Scientist: Which surface of the target does this antibody Fv cover?

Colleague: A helix, the strands beside it and nearby loops on 4a-hydroxytetrahydrobiopterin dehydratase from Piscirickettsiaceae. The structures, and whether each change strengthens or weakens binding, are computed predictions that no measurement has confirmed.

Scientist: The target sequence is: MNERWKVKSKPASLEARFEFDNFNNLRSFLDDLAEQADQLEHHPNISFGREHVSVIIYSQADELQEVDYSLAKGMDEAYQRFSNNS

The starting Fv is: VH: EVQLVESGGGLVQPGGSLRLSCAASGFGYSIPSDNWVRQAPGKGLEWVSYISERGSSTYYADSVKGRFTISRDNAKNSLYLQMNSLRAEDTAVYYCARDVPVSDDTFYTDFILYWGQGTLVTVSS VL: DIVMTQSPLSLPVTPGEPASISCRSSQSLLFAFGIMLLDWYLQKPGQSPQLLIYLASNRLSGVPDRFSGSGSGTDFTLKISRVEAEDVGVYYCMQQIGGHTFGQGTRLEIK

Predicted complex (target, then binder):
């Protein structure tokens, strides 16, 4: 899992921040994320500005589940596709 | 207490220059993106300029492009607008306005404008 | 640039009566997750603008429930179910999908 992700407890969650060079790439990332969240039936808590997106993936159980890690991985892959920062 | 306080307004001749400042306080450790918005006497609101959180991206309304420069000093929690080649139509109250997150439940936090009280710029002979 | 067009520009209202303000954008304001990046501001006489409604329909905490926002895509409406004297001022819609652009403003007055 990418080092941007922080594992939290009480409640169990994954947190990350994504940086973007421009709003169009950020918008594309969020559109992709919305589709992924719908497909997994697992919706993260999201905040964003014009150059960043912050996410919290809350576990649906007492501990992190495979779906939490799958969503985090999907976000990392979307970021690689839509970021100019690499 | 959250505050945005504009300063540096005043009377200036056409072709002159003026530098506006906006001091922010009470916003905690997060420094969001910032804007300048102006309102000519008896007129509506006109967005003037935007600067990103780190100052890496700036945007300007066509009416001021090439004459105005937005900048920020995050160590001082301050926003600036350098106004050059001023014209009579630049006469307005200038507001600094900060993009502030509004927390929502489960899907996302959006951002809104938090406004200062404004500073008057008068461009007149 | 995205052009925001408000109507009416002047709105005299008898106290206790409803009021409705229209805002139209030149482009869709639809953003990710089905949200509309449109906000409504009120500028009371002698004051800075203050937020009333964000994301087309969400009332900011402390805003009276007589204010409501609706609409989608390019067409948006702010409604006041029963106008009170304190509601006097200029109402602006603002888009934030491509920068920040304000409508011309609607001046609400008690007649």
């Amino acid at each position: 899992m990418n080092e941007r992700w922080k594992v939290k407890s009480k409640p169990a969650s994954l947190e990350a921040r994504f940086e973007f060079d421009n709003f169009n790439n950020l918008r594309s990332f969020l559109d992709d994320l919305a589709e992924q969240a719908d497909q997994l039936e697992h919706h993260p808590n999201i905040s964003f500005g014009r150059e960043h997106v912050s996410v919290i993936i809350y576990s649906q159980a007492d501990e992190l589940q495979e779906v939490d890690y799958s969503l985090a991985k999907g976000m990392d892959e979307a970021y690689q596709r839509f970021s100019n920062n690499s | 207490e959250v505050q945005l306080v504009e300063s540096g307004g005043g009377l200036v001749q056409p072709g002159g220059s003026l530098r506006l400042s906006c001091a922010a306080s009470g916003f905690g450790y997060s420094i969001p993106s910032d804007n300048w918005v102006r309102q000519a006497p008896g007129k509506g609101l006109e967005w003037v300029s935007y600067i990103s959180e780190r100052g890496s991206s700036t945007y300007y309304a066509d009416s001021v492009k090439g004459r105005f420069t937005i900048s920020r000093d995050n160590a001082k929690n301050s926003l600036y607008l350098q106004m050059n080649s001023l014209r009579a139509e630049d006469t307005a109250v200038y507001y600094c306005a900060r993009d502030v997150p509004v927390s929502d439940d489960t899907f996302y936090t959006d951002f809104i404008l938090y406004w200062g009280q404004g500073t008057l710029v008068t461009v007149s002979s | 640039d995205i052009v925001m067009t408000q109507s009416p520009l002047s709105l005299p209202v008898t106290p206790g009566e409803p009021a409705s303000i229209s805002c139209r954008s030149s482009q869709s304001l639809l953003f990710a997750f089905g949200i509309m990046l449109l906000d409504w501001y009120l500028q009371k006489p002698g004051q800075s603008p203050q937020l009333l409604i964000y994301l087309a329909s969400n009332r900011l905490s402390g805003v009276p429930d007589r204010f409501s926002g609706s609409g989608s895509g390019t067409d948006f409406t702010l409604k006041i179910s029963r106008v009170e004297a304190e509601d006097v001022g200029v109402y602006y819609c603002m888009q934030q999908i491509g920068g920040h652009t304000f409508g011309q403003g609607t001046r609400l007055e008690i007649k």

Numbering runs sequentially along each chain, with no antibody scheme. Where do the loops sit?

Colleague: Light-chain CDR-L1 lies against the target helix around Arg27 and Leu30. Heavy-chain CDR-H3 follows the target strand from Asn45 to Phe48, while CDR-H2 and CDR-L3 reach the target's Glu51 and Arg50, respectively.

Scientist: The first variant has asparagine in place of heavy-chain Thr106 and leucine in place of light-chain Gly99. How does it fare?

Colleague: The pair is expected to help and becomes the incumbent, the design that further variants build on. Light-chain Leu99 rests against target Arg50, which glycine only grazed, while heavy-chain 106 stays marginal near target Asn45. Two hydrogen bonds disappear elsewhere and one forms. Covering the arginine's hydrocarbon stem may contribute, but neither mutation is tested alone.

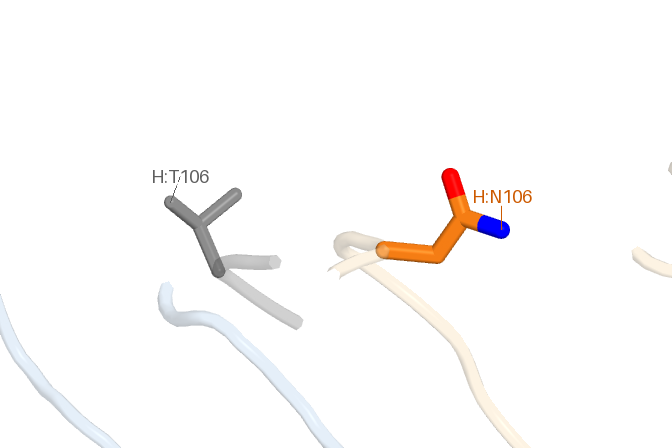
Asparagine (orange) in place of heavy-chain Thr106 (gray), with the old binder laid onto the new pose and no target residue (otherwise blue) near enough to draw. In every panel, a dashed line is a polar contact in that particular model; only those that persist from model to model count as bonds in the text.

Scientist: What about methionine in place of both light-chain Phe31 and Phe33?

Colleague: That is expected to hurt badly. Phe31 nestles among target Phe23, Arg27, Leu30 and Phe48, and Phe33 among target Leu30, Leu33, Ala34 and Ile46. The variant cannot be placed reliably, so perhaps flexible methionines fill this largely hydrophobic surface less well than rigid rings.

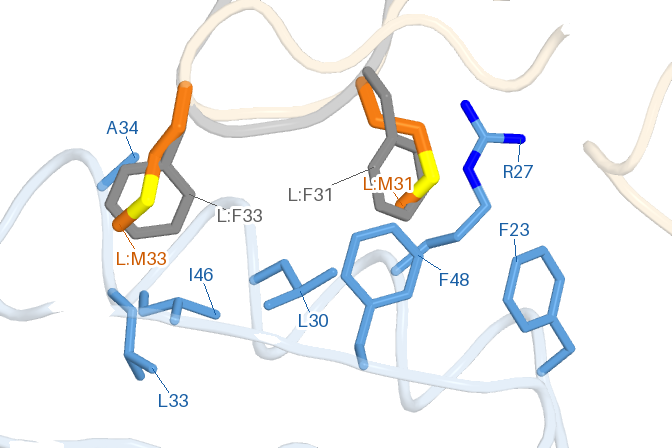
Methionine in place of light-chain Phe31 and Phe33, near target Phe23, Leu30, Ile46 and Phe48.

Scientist: Valine in place of heavy-chain Ser52, with proline in place of light-chain Ile97?

Colleague: These are predicted to hurt. Valine touches target Glu51 but lacks the hydroxyl that hydrogen-bonded to it. Proline meets target Phe23 more fully than isoleucine did, yet heavy-chain Thr109 loses its backbone bond to target Phe48.

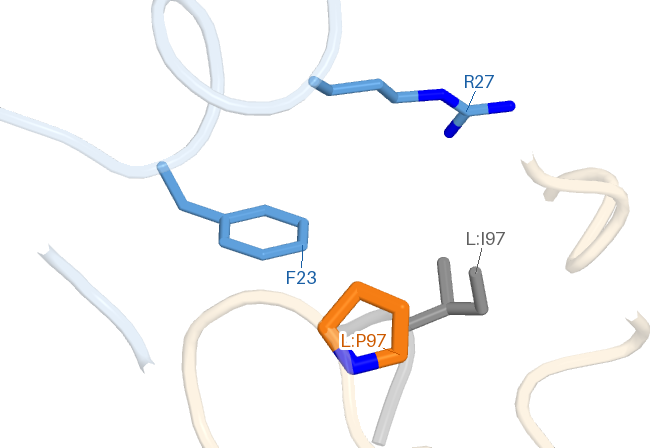
Proline in place of light-chain Ile97, beside target Phe23 and Arg27.

Scientist: And asparagine in place of heavy-chain Ser57, plus glycine in place of light-chain Leu37?

Colleague: Expect that to hurt greatly. Ser57 only brushes target Asp21, whereas Leu37 leans on target Phe48. Glycine could leave a hollow there, though there is no dependable structure to check.

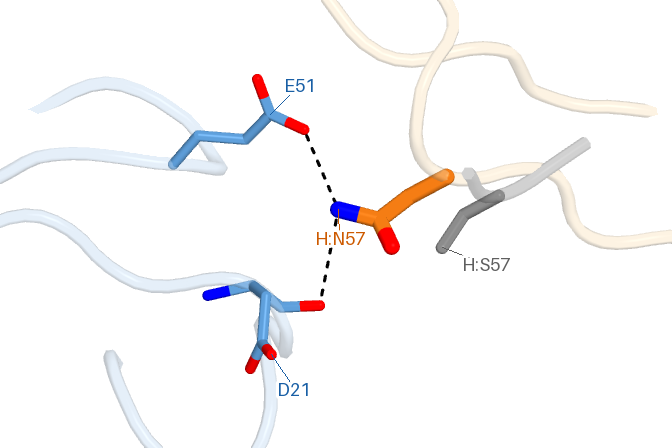
Asparagine in place of heavy-chain Ser57, with target Asp21 and Glu51.

Scientist: How about leucine in place of light-chain Phe33 and valine in place of light-chain Ile97?

Colleague: The combination is expected to hurt. Leucine keeps target Ala34 but loses the ring's reach to Leu30, Leu33 and Ile46. Valine, like isoleucine, hardly meets the target. Being hydrophobic may not be enough at light-chain 33 without the size.

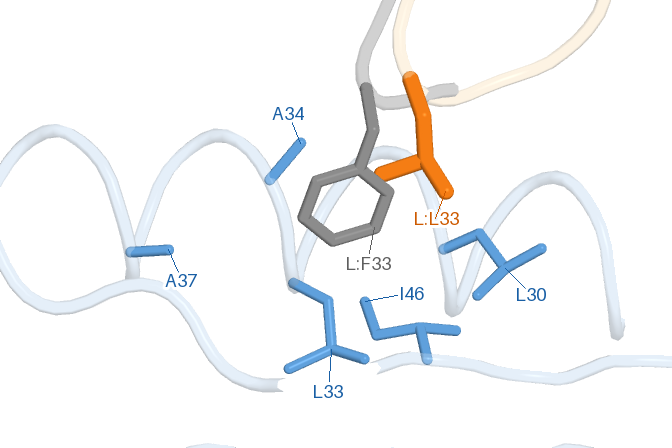
Leucine in place of light-chain Phe33, with target Leu30, Leu33, Ala34 and Ile46.

Scientist: Lysine in place of heavy-chain Arg54, and tyrosine in place of heavy-chain Phe107?

Colleague: Predicted binding is about unchanged, so the incumbent stays. Lysine gives up the salt bridge to target Glu19. Tyrosine loses contact with target Asn45 but keeps the backbone bond to Ile46. Neither lost contact seems essential here.

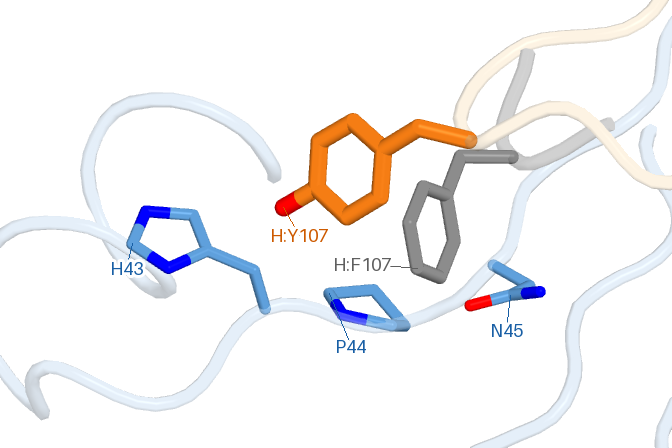
Tyrosine in place of heavy-chain Phe107, near target His43, Pro44 and Asn45.

Scientist: What of valine in place of heavy-chain Ser57 and glycine in place of light-chain Ala32?

Colleague: They are expected to hurt. Glycine gains a backbone hydrogen bond to target Asp31, but light-chain 32 and 33 both lose their packing against target Leu30. Valine drops serine's faint touch on target Asp21. Uncovering Leu30 may cost more than the new bond returns.

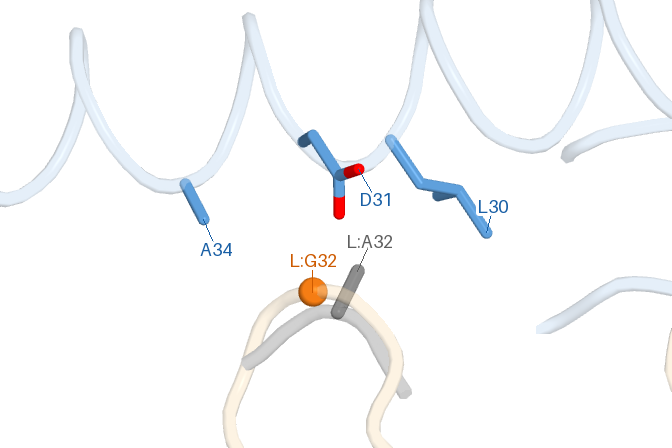
Glycine in place of light-chain Ala32, with target Leu30, Asp31 and Ala34.

Scientist: Lysine in place of heavy-chain Ser52, alongside tyrosine in place of heavy-chain Phe111?

Colleague: This is predicted to hurt severely, with no trustworthy bound arrangement. Ser52 hydrogen-bonds to target Glu51, and Phe111 lies against target Phe48, Gly49 and His52. Lysine's charge should suit the glutamate, but its length or tyrosine's added hydroxyl might not fit.

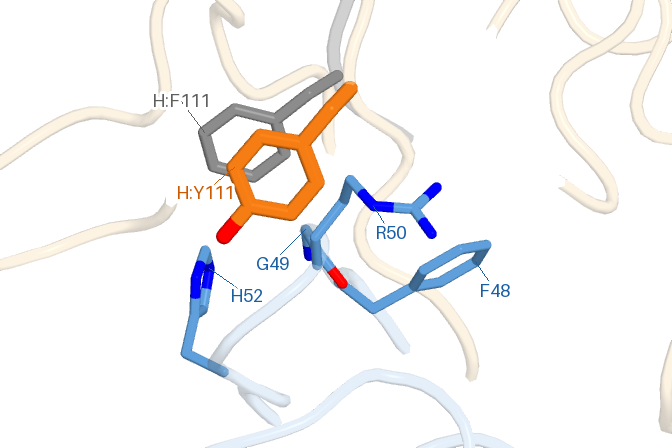
Tyrosine in place of heavy-chain Phe111, laid onto the earlier pose, with target Phe48, Gly49, Arg50 and His52.

Scientist: Suppose the light chain has tyrosine in place of Phe31 and glutamate in place of Leu99?

Colleague: That is expected to hurt a great deal, and the complex becomes uncertain. Tyrosine would bring a hydroxyl among target Phe23, Leu30 and Phe48, where burial may be costly. Glutamate could pair with target Arg50, but sacrifices leucine's nonpolar contact with it.

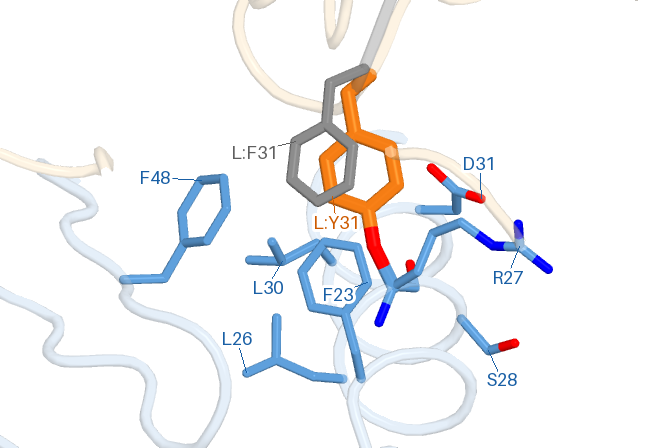
Tyrosine in place of light-chain Phe31, among target Phe23, Arg27, Leu30, Asp31 and Phe48.

Scientist: And tyrosine in place of light-chain Phe31 with asparagine in place of heavy-chain Phe107?

Colleague: Again the pair is predicted to hurt badly, leaving no credible placement. The heavy chain loses the ring that met target Asn45, but the shared tyrosine points suspicion toward light-chain 31.

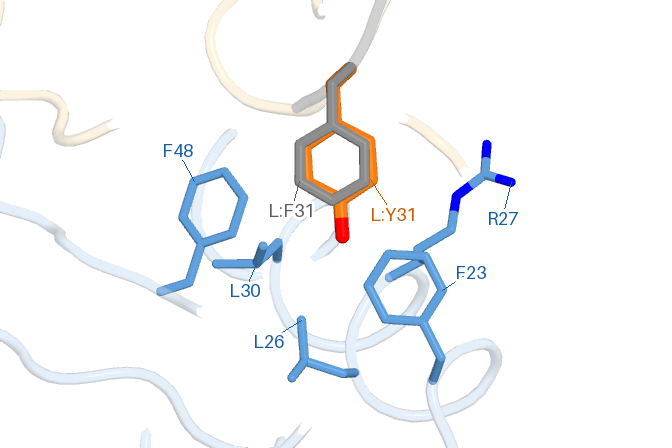
Tyrosine in place of light-chain Phe31, with target Phe23, Leu26, Arg27, Leu30 and Phe48.

Scientist: What about valine in place of heavy-chain Phe107 and histidine in place of heavy-chain Phe111?

Colleague: They are expected to help, and both join the incumbent. Position 107 trades target Asn45 and a backbone bond to Ile46 for contact with Phe48, while His111 makes none of the old ring's steady contacts. Heavy-chain Glu53 and Ser56 gain hydrogen bonds to target His52 and Glu51, respectively. CDR-H3 seems to resettle along the strand, which may suit a branched valine.

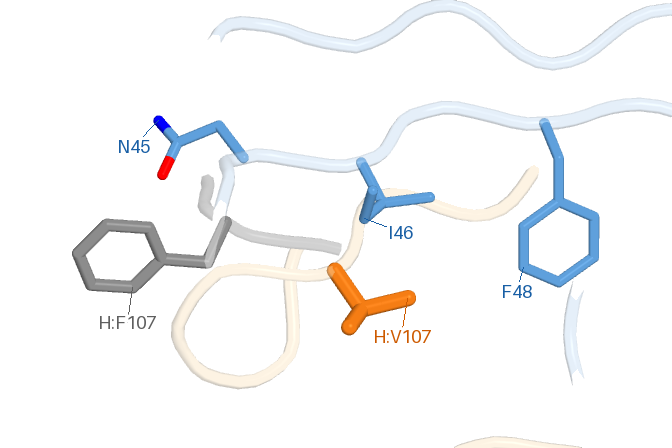
Valine in place of heavy-chain Phe107, with target Asn45, Ile46 and Phe48.

Scientist: Proline in place of heavy-chain Ser57, and arginine in place of light-chain Ile97?

Colleague: Those are expected to hurt. In this incumbent Ser57 hydrogen-bonds to target Glu51; proline merely touches it, and heavy-chain Ser52 and Ser56 lose their bonds to it too. Arginine gains a backbone bond to target Arg27, where isoleucine packed, but brings two positive charges together.

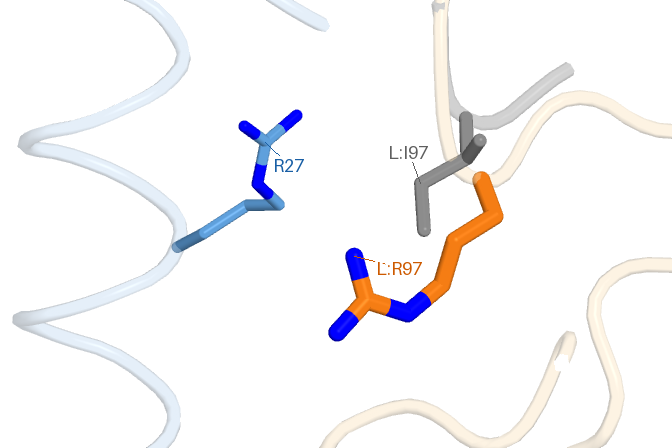
Arginine in place of light-chain Ile97, beside target Arg27.

Scientist: How does glycine in place of heavy-chain Ser57 do with tyrosine in place of light-chain Ala32?

Colleague: It is predicted to hurt sharply. Glycine removes the hydroxyl serving target Glu51, and tyrosine may be too bulky where alanine fits against target Leu30 and Asp31. Without a reliable structure, both explanations are tentative.

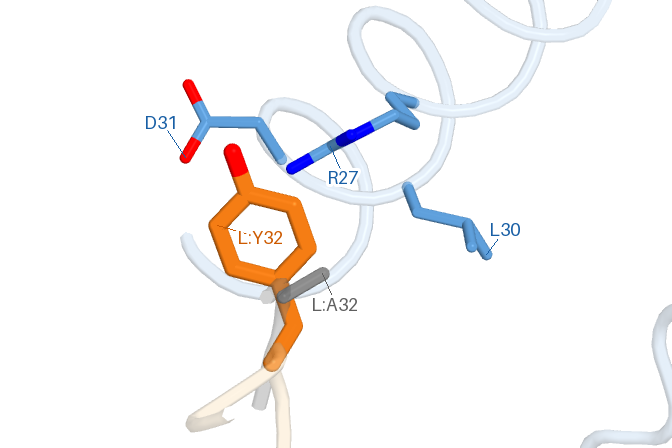
Tyrosine in place of light-chain Ala32, near target Arg27, Leu30 and Asp31.

Scientist: Aspartate in place of heavy-chain Asn106, plus arginine in place of light-chain Phe31?

Colleague: Expect these to hurt greatly; no convincing complex emerges. Asn106 now touches target Asn45 and hydrogen-bonds to the backbones of Pro44 and Ile46. Aspartate's side chain cannot donate such a bond, and arginine would put charge into the ring's mostly nonpolar site.

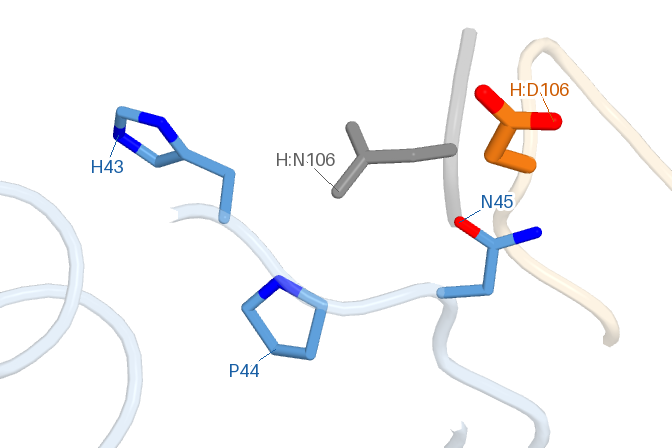
Aspartate in place of heavy-chain Asn106, with target His43, Pro44 and Asn45.

Scientist: And phenylalanine in place of heavy-chain Asn106, with serine in place of light-chain Phe31?

Colleague: This too is expected to hurt severely, with the binding position unresolved. Phenylalanine has no amide to offer target Pro44, and serine is probably too small to span target Phe23, Leu30 and Phe48.

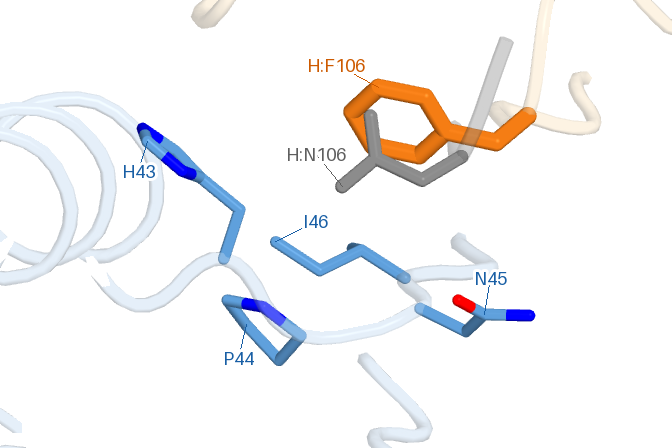
Phenylalanine in place of heavy-chain Asn106, near target His43, Pro44, Asn45 and Ile46.

Scientist: Alanine in place of heavy-chain Thr109, and phenylalanine in place of light-chain Gln96?

Colleague: Together they are expected to help, making a new incumbent. Alanine retains threonine's contact with target Phe48, and heavy-chain Asp110 gains a backbone bond to that residue. Where glutamine only skimmed target Arg50, light-chain Phe96 and Gly98 now form backbone hydrogen bonds. CDR-H2 loses three hydrogen bonds and gains one, so the benefit may come from better backbone seating.

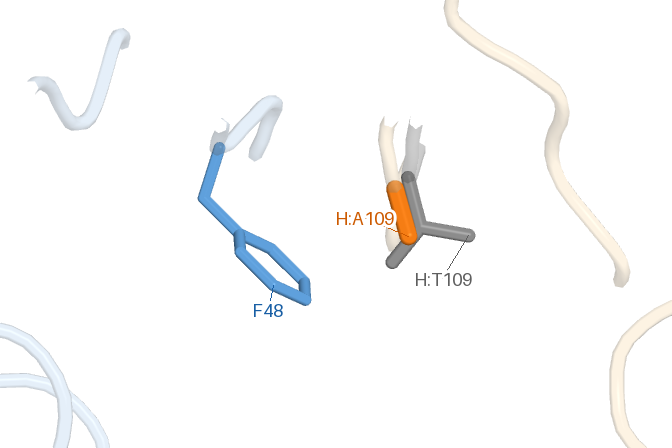
Alanine in place of heavy-chain Thr109, beside target Phe48.

Scientist: What about serine in place of heavy-chain Arg54 and arginine in place of light-chain Ile97?

Colleague: That variant is predicted to hurt. Serine removes a like-charge encounter with target Arg17, but also the salt bridge to Glu19. Arginine swaps isoleucine's packing against target Arg27 for probable repulsion.

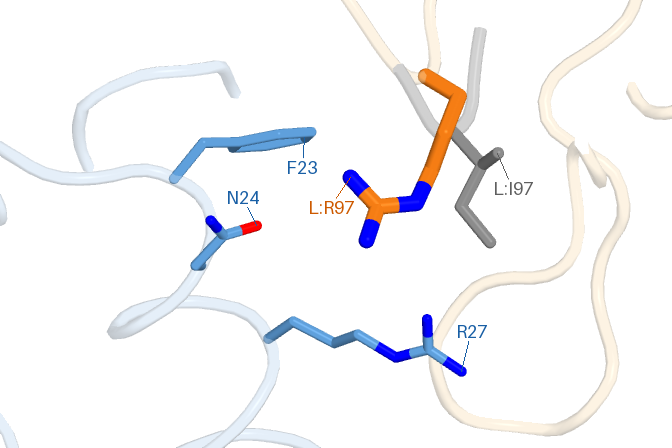
Arginine in place of light-chain Ile97, with target Phe23, Asn24 and Arg27.

Scientist: Which design comes out best overall?

Colleague: The one carrying heavy-chain Asn106, Val107, Ala109 and His111 with light-chain Phe96 and Leu99. It is predicted to bind far better than the start, with a confidently modelled interface.

Its sequence is: VH: EVQLVESGGGLVQPGGSLRLSCAASGFGYSIPSDNWVRQAPGKGLEWVSYISERGSSTYYADSVKGRFTISRDNAKNSLYLQMNSLRAEDTAVYYCARDVPVSDDNVYADHILYWGQGTLVTVSS VL: DIVMTQSPLSLPVTPGEPASISCRSSQSLLFAFGIMLLDWYLQKPGQSPQLLIYLASNRLSGVPDRFSGSGSGTDFTLKISRVEAEDVGVYYCMQFIGLHTFGQGTRLEIK

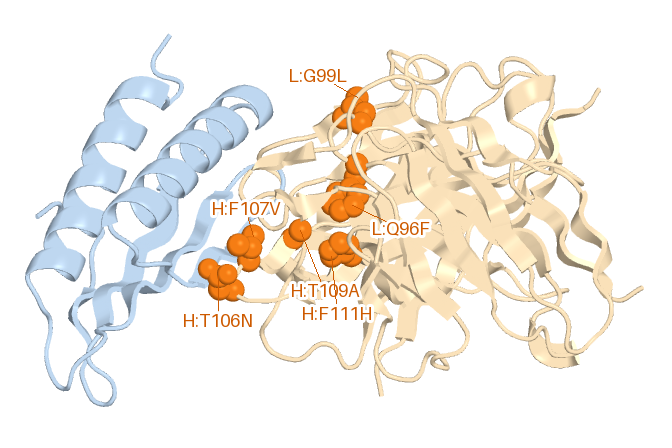
The whole final complex, with the target pale blue, the binder pale orange and side chains that differ from the start as orange spheres.

Scientist: So what does this target want from a binder?

Colleague: The predictions favor hydrophobic cover over its helix and Phe48: phenylalanines at light-chain 31 and 33, a small alanine between them, and isoleucine at light-chain 97 against target Arg27. Along the strand, they favor CDR-H3 backbone bonds to target Ile46 and Phe48, with an amide at heavy-chain 106 and compact side chains at 107 and 109. The charged patch suits backbone partners for target Arg50, hydroxyls near Glu51, and heavy-chain Glu53 opposite target Arg17.

They argue against shrinking or adding polarity to the two CDR-L1 rings, adding bulk at light-chain 32, placing positive charge beside target Arg27, or replacing heavy-chain Ser52 and Ser57. Because every variant pairs two mutations, each single-position preference remains an inference.